The target is an adhesin from Pseudonocardiaceae, possibly a single domain of it.

Target sequence: MIDIDTTAARAIDELTTATGVGRQGGLRITCPDHSTDRDFELSIQPHPEVDDVVVVRDDVRVFLDPRAARALTGKVLDVRRRHAGRIHFGVYPQA

Starting nanobody, numbered sequentially like the target: QVQLAESGGGLVQAGGSLRLSCAASGRLPIIIYMGWFRQAPGKERDFVAGIIVVSGSTYYADSVKGRFTITRDNYKNTLYLQMDSLKPEDTAVYYCKGLTTRRGSLEIESVWGQGTLVTVSS

Computed backbone of the complex, before any changes:
Amino acid sequence: MIDIDTTAARAIDELTTATGVGRQGGLRITCPDHSTDRDFELSIQPHPEVDDVVVVRDDVRVFLDPRAARALTGKVLDVRRRHAGRIHFGVYPQA
Amino acid sequence: QVQLAESGGGLVQAGGSLRLSCAASGRLPIIIYMGWFRQAPGKERDFVAGIIVVSGSTYYADSVKGRFTITRDNYKNTLYLQMDSLKPEDTAVYYCKGLTTRRGSLEIESVWGQGTLVTVSS
């Protein structure tokens, strides 16, 4: 199960608000079929896909496709950098 | 860096129609979301309509449902807003917004256009 750091939760709240996807919306993280477990793709969506794992922190939602859910088990999502409309997320092992 | 340019604003009578365009340009962007927002004088910028680029899913603010239609041109990275049955309350500066990323990246960049004015007269 991925853990969502407070910095990431705030950034996701800003993104979902700024896109108008609604209170059920969230950040979607996917792991493409032909990639390693380190290559992730991001999107913002108003709803999860049918098979997504949904992780909730502080009323913020992260949607994970099955490959991403497995790859991100035992990891923390946070924000490495943010500047003027640019957010750079990071994924780190839990201690 | 991605840039967004709106066009198609103008003066129209109530009940009329306008079509807004938002062209996206820049080096090798992956656009994951595009949307329209509007700002009336003295108010905050409000959501109007959005499209999720990957799925093609569209969604609208309640105040414009049934009157406005958002579409995207697959070849040109151009977003459109068809606005029908316009009301004086639709008067605002309309802004295009995009979210972009790069392949394999955990980075999201938010970009706004410069805005195009729509005035609906009674």

All structures and binding changes here come from computational prediction, not measurement.

## Leu28→Gly and Ile52→Leu

The variant with Leu28→Gly and Ile52→Leu is predicted to be a roughly equivalent binder, and the starting sequence remains the parent. Position 28 in CDR1 makes no steady contact either way. In CDR2, leucine keeps isoleucine's contacts with target Gln45 and Pro46 and adds Val21 and Ile44, while the binder's Phe37 loses target Ala18.

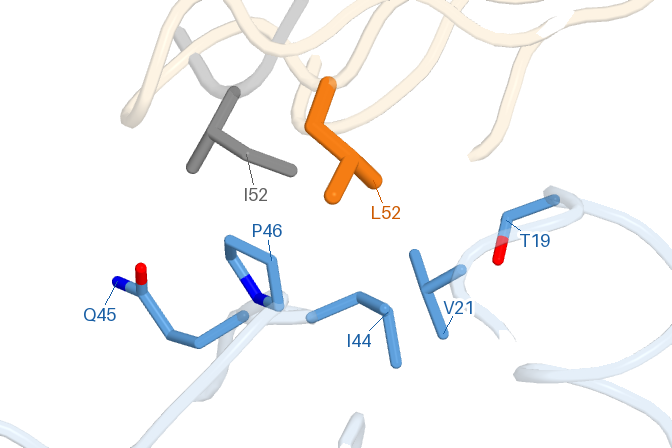
Ile52→Leu beside target Val21, Ile44, Gln45 and Pro46, with the old side chain gray, the new one orange and target residues blue. Dashes in these pictures mark polar contacts in a single prediction; only those that persist from model to model count as bonds in the text.

## Gly104→Leu and Glu107→Asp

Relative to the parent sequence, Gly104→Leu and Glu107→Asp in CDR3 give a poorer predicted binder. Leu104 reaches target Asp39 and Glu41, where glycine only brushed Phe40. The shorter Asp107 trades a salt bridge with target Arg86 for one with Arg80 and hydrogen-bonds to His88. Either the changed pairing or a hydrophobic group beside acids could be responsible.

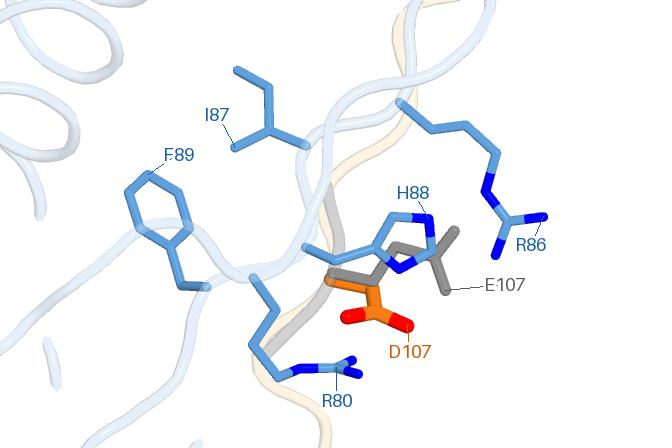
Glu107→Asp with target Arg80, Arg86 and His88.

## Gly104→Asn

With Gly104→Asn alone, predicted affinity holds, and the parent stays. Asparagine touches target Asp39, but the binder's Arg102 now lies near target Arg86, and repulsion between them may offset any gain.

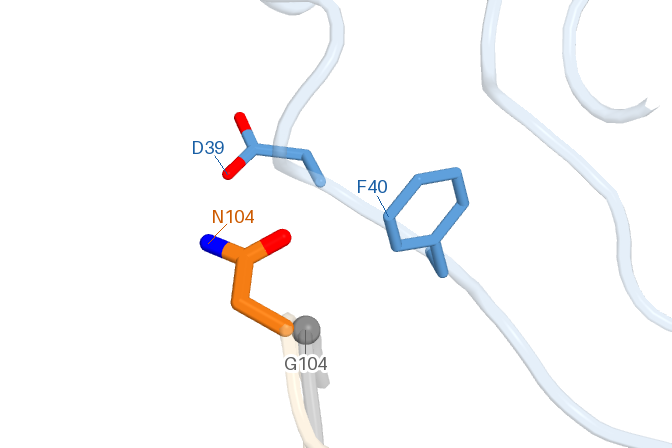
Gly104→Asn near target Asp39 and Phe40.

## Leu99→Ile and Ser105→Trp

The CDR3 substitutions Leu99→Ile and Ser105→Trp are a predicted setback. Position 99 exchanges the target's helical Thr19 for Ile44. Serine only grazed target Phe40 and Leu42, and tryptophan finds no lasting partner, so its bulk apparently buys nothing.

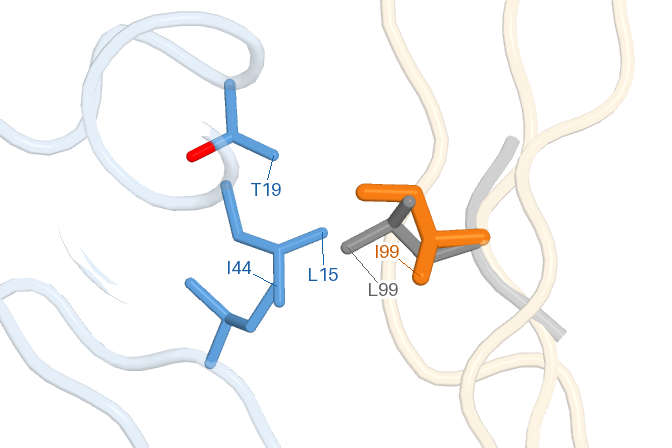
Leu99→Ile among target Leu15, Thr19 and Ile44.

## Leu106→Trp

Leu106→Trp tightens the binder's modelled hold on the target, and this variant becomes the parent. Leucine in this CDR3 position lay against target Phe40, Leu42 and Phe89. Tryptophan keeps these, along with the backbone hydrogen bond to Phe89, and extends to Ile29, Leu77 and Val91. The indole probably fills a hydrophobic pocket that leucine only partly occupied.

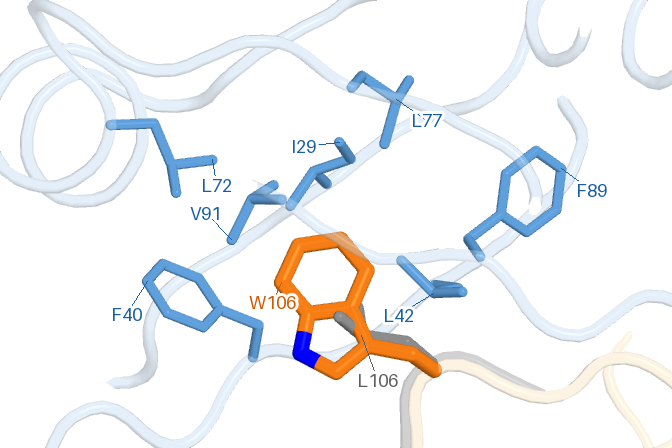
Leu106→Trp among target Ile29, Phe40, Leu42, Leu77, Phe89 and Val91.

## Tyr33→Lys and Leu99→Lys

The variant carrying Tyr33→Lys and Leu99→Lys is predicted to be severely impaired. In the parent, Tyr33 of CDR1 rests on target Thr19 and hydrogen-bonds to its backbone, while Leu99 covers Leu15 and Thr19. The variant cannot be placed reliably on the target, so its contacts are unknown. Burying positive charges on this uncharged patch is plausibly costly.

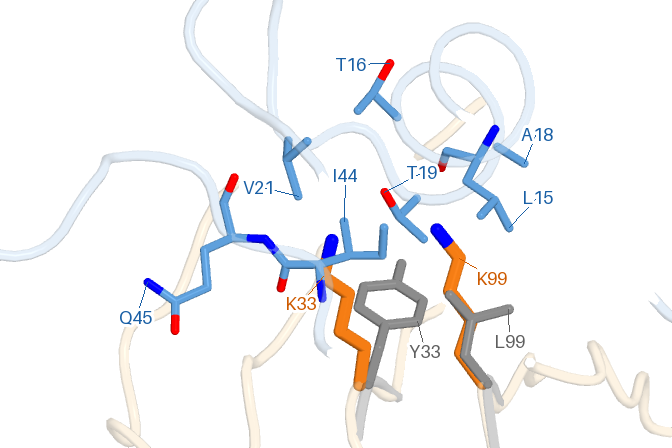
Tyr33→Lys and Leu99→Lys laid onto the parent's pose, near target Leu15, Ala18 and Thr19.

## Lys97→Ser and Leu99→Phe

Compared with the parent, Lys97→Ser and Leu99→Phe make a much poorer predicted binder. Serine gives up the hydrogen bond that CDR3's Lys97 made to the backbone of target Ala18. Phenylalanine adds Ala18 to leucine's contacts, but the binder's Tyr59 loses its hydrogen bond to target Thr19. The ring may disturb how the binder sits on the helix.

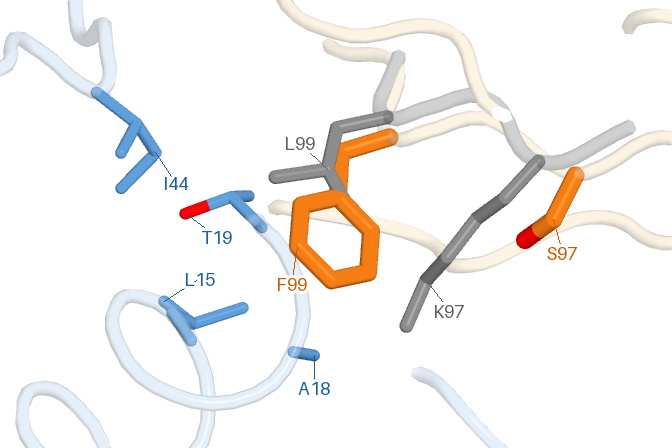
Lys97→Ser and Leu99→Phe beside target Leu15, Ala18 and Thr19.

## Leu99→Tyr and Thr101→Ile

As a result of Leu99→Tyr and Thr101→Ile, computed affinity falls sharply. Tyrosine touches the same helical residues as phenylalanine did, and Ile101 settles against target Leu42, which threonine hardly reached. Further along CDR3, Ile108 loses target Leu42 and Glu107 loses its salt bridge to Arg86. Both aromatics at 99 accompany large losses, which suggests crowding, though neither is tested alone.

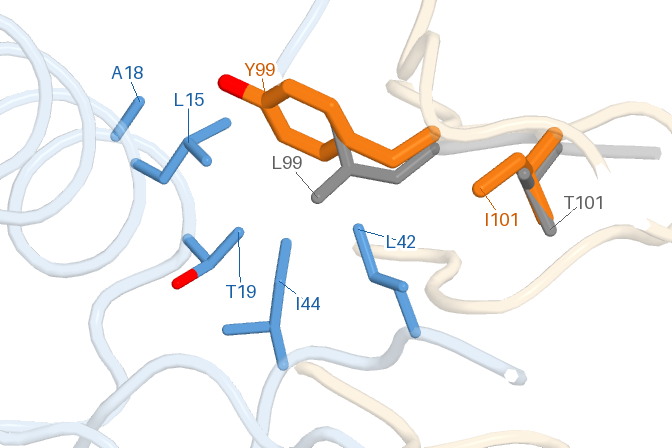
Leu99→Tyr and Thr101→Ile with target Leu15, Ala18, Thr19 and Leu42.

## Leu28→Gly and Thr101→Leu

Together, Leu28→Gly and Thr101→Leu are a predicted improvement, and both enter the parent sequence. Leu101 lies along target Glu41 and Leu42, turning threonine's marginal contact into real packing, and the binder's Ile108 gains target Phe89. Position 28 still has no steady contact. Better coverage of the target strand is a likely explanation, but an indirect contribution from glycine cannot be excluded.

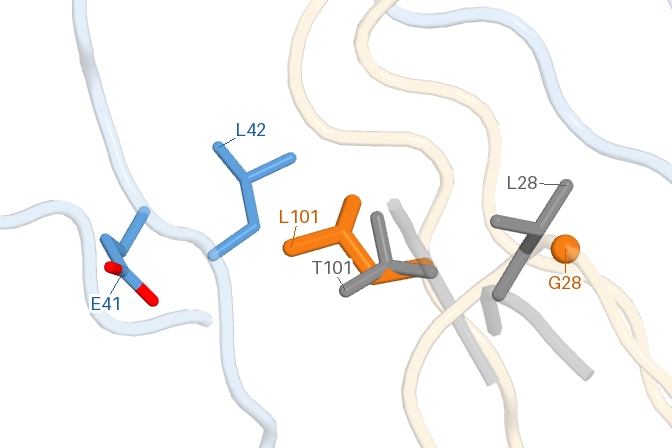
The Leu28→Gly and Thr101→Leu variant, with target Glu41 and Leu42.

## Val54→Lys and Ser55→Val

With Val54→Lys and Ser55→Val in CDR2, the predicted hold is tighter, and both substitutions are carried forward. Val54 only skimmed target Gln45, whereas lysine forms a salt bridge with Glu41. Position 55 stays peripheral, lightly touching target Gln45 and Glu49. The binder's Ser105 also gains a hydrogen bond to target His88. Charge complementarity is a plausible cause, although the substitutions are not separated.

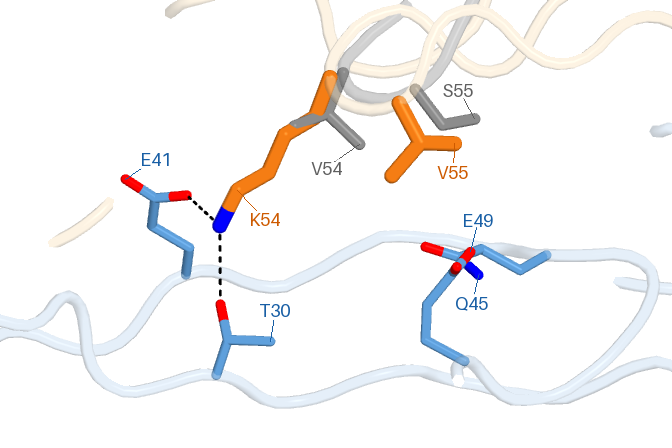
Val54→Lys and Ser55→Val near target Glu41, Gln45 and Glu49.

## Arg103→Met and Ile108→Leu

The Arg103→Met and Ile108→Leu variant is an impaired binder in the prediction. Methionine cannot replace arginine's salt bridges to target Asp39 and Glu41. Leu108 keeps the backbone hydrogen bond to target Ile87 and the contact with Phe89, but loses Leu15 and Leu42. Lost charge pairing, a poorer hydrophobic fit, or both could account for the decline.

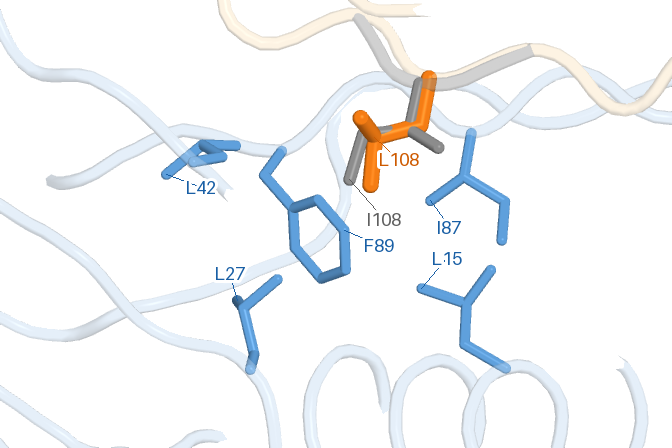
Ile108→Leu among target Leu15, Leu42, Ile87 and Phe89.

## Tyr59→Asp and Arg103→Leu

Relative to the parent, Tyr59→Asp and Arg103→Leu give a far poorer predicted binder. Tyr59 in CDR2 hydrogen-bonded to the backbone of target Thr19 and covered Gly20 and Val21, while the short aspartate scarcely reaches Gly20. Leu103 abandons the target's acidic pair, and framework residues Phe37 and Phe47 lose target Thr19. Separate parts of the interface thus appear to weaken together.

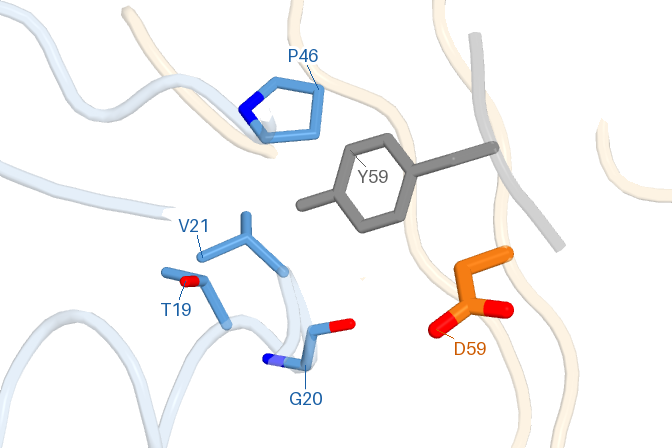
Tyr59→Asp beside target Thr19, Gly20 and Val21.

## Tyr33→Ile and Glu109→Pro

After Tyr33→Ile and Glu109→Pro, predicted affinity drops steeply, and no trustworthy binding arrangement emerges. Isoleucine lacks the hydroxyl for bonding to target Thr19. Proline removes Glu109's salt bridge to target Arg86 and may distort the stretch of CDR3 that pairs with the target's backbone.

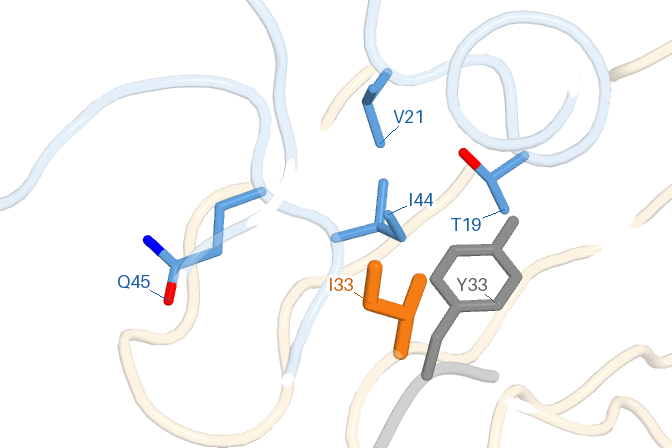
Tyr33→Ile near target Thr19, Val21, Ile44 and Gln45.

## Tyr33→Glu

Tyr33→Glu on its own is a major predicted setback. Glutamate leaves target Thr19 to contact Ile44 and hydrogen-bond to its backbone, and the binder's Leu99 loses target Leu15. The new bond seems a poor exchange for releasing the helix and placing a charge beside hydrophobic residues.

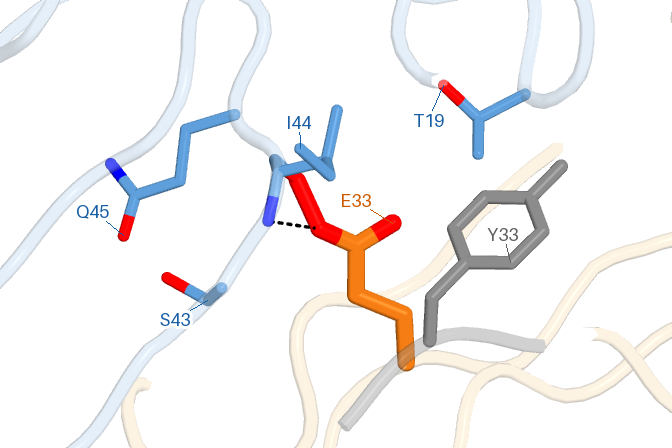
Tyr33→Glu with target Thr19, Ser43 and Ile44.

## Leu101→Lys and Ile108→Trp

Leu101→Lys and Ile108→Trp greatly loosen the modelled hold. Lysine loses target Glu41 and only grazes Leu42. Trp108 spreads onto target Leu27, Ser43 and Ile44 but leaves Phe89, and the binder shifts. Its Trp106 loses target Ile29, and its Glu107 loses the Arg86 salt bridge. Tryptophan may be too large here, gaining contacts at its neighbours' expense.

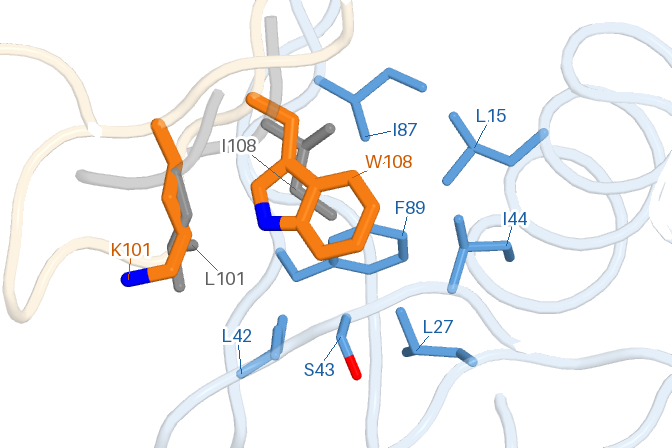
Leu101→Lys and Ile108→Trp with target Leu15, Leu27, Leu42, Ile44 and Phe89.

## Tyr33→Ser and Lys97→Tyr

The variant with Tyr33→Ser and Lys97→Tyr is predicted to bind about as well as the parent, which is retained. Ser33 still touches target Thr19 and Tyr97 lies against Ala18, but both hydrogen bonds to the helix are gone, as is the binder's Lys54 salt bridge. The contacts do not readily explain this tolerance. Perhaps the new ring compensates for the one removed.

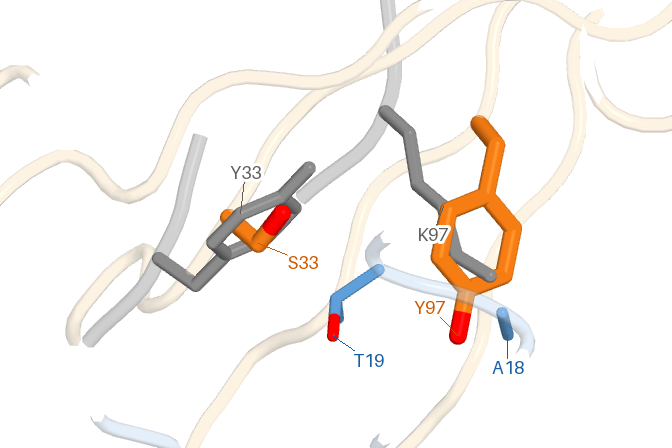
Tyr33→Ser and Lys97→Tyr beside target Ala18 and Thr19.

## Tyr33→His

Against the parent, Tyr33→His makes a poorer predicted binder. Histidine keeps contact with target Thr19 but not the hydrogen bond to its backbone. With Lys97 unchanged, tyrosine's longer reach and hydroxyl appear to matter.

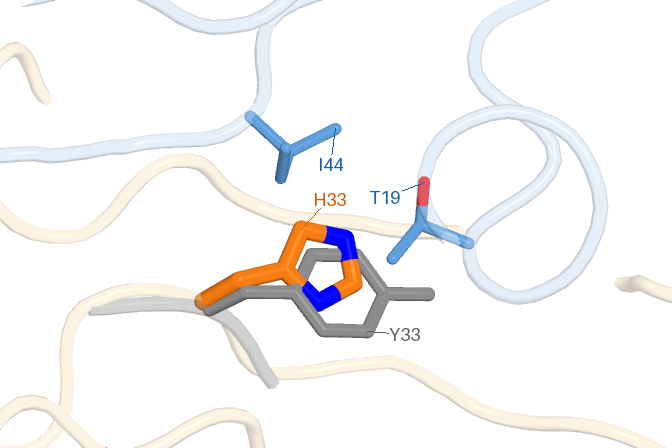
Tyr33→His near target Thr19 and Ile44.

## Lys54→Gly and Tyr59→Lys

With Lys54→Gly and Tyr59→Lys, computed affinity decreases greatly. Glycine forfeits the salt bridge to target Glu41, and Lys59 touches Gly20 without tyrosine's hold on Thr19 and Val21. The binder's Lys97 also loses its hydrogen bond to target Ala18, suggesting a wider loosening at the helix.

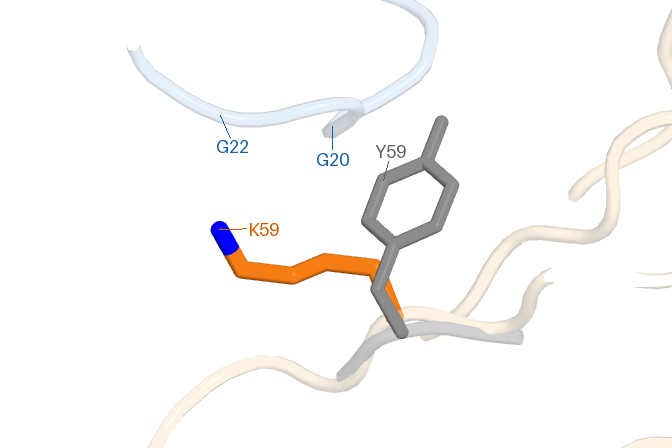
Tyr59→Lys near target Gly20 and Gly22, with the parent laid onto the variant's pose.

## What the predictions favor

The best design carries Leu28→Gly, Val54→Lys, Ser55→Val, Thr101→Leu and Leu106→Trp. It is predicted to bind far better than the starting nanobody, with a confidently modelled interface.

Final sequence: QVQLAESGGGLVQAGGSLRLSCAASGRGPIIIYMGWFRQAPGKERDFVAGIIVKVGSTYYADSVKGRFTITRDNYKNTLYLQMDSLKPEDTAVYYCKGLTLRRGSWEIESVWGQGTLVTVSS

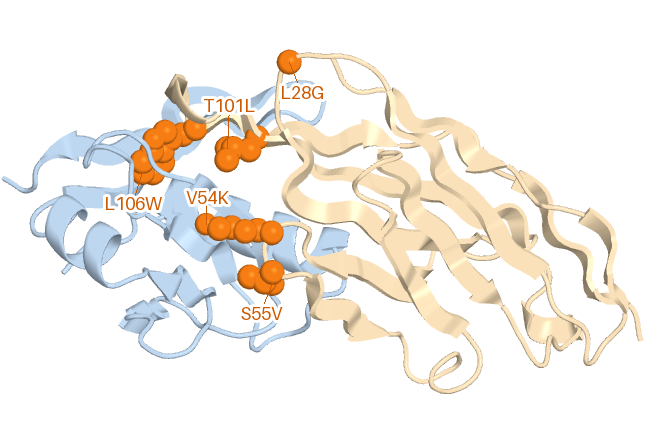
The final complex, with the target pale blue, the binder pale orange and the substituted side chains as orange spheres.

The predictions favor a CDR3 that pairs its backbone with target Gly85, Ile87 and Phe89 and sets a large aromatic, Trp106, into the pocket around target Ile29, Phe40, Leu42 and Phe89. This tryptophan is the only gain isolated to one substitution. Nearby, medium aliphatic side chains fare best: the binder's Leu99, Leu101 and Ile108, which between them cover target Leu15, Thr19 and Leu42.

At the end of the target's helix, the favored arrangement has binder Tyr33 and Tyr59 hydrogen-bonding to the backbone of Thr19, and Lys97 to that of Ala18, although Ser33 with Tyr97 is a comparable alternative. Around this core, the predictions favor complementary charges: binder Lys54 and Arg103 facing the target's Asp39 and Glu41 patch, and binder Glu107 and Glu109 facing target Arg86.

They argue against charges at binder positions 33, 59, 99 and 101, aromatics at 99 and 108, proline at 109, and loss of Arg103. Most of these warnings come from paired substitutions, so individual blame remains uncertain.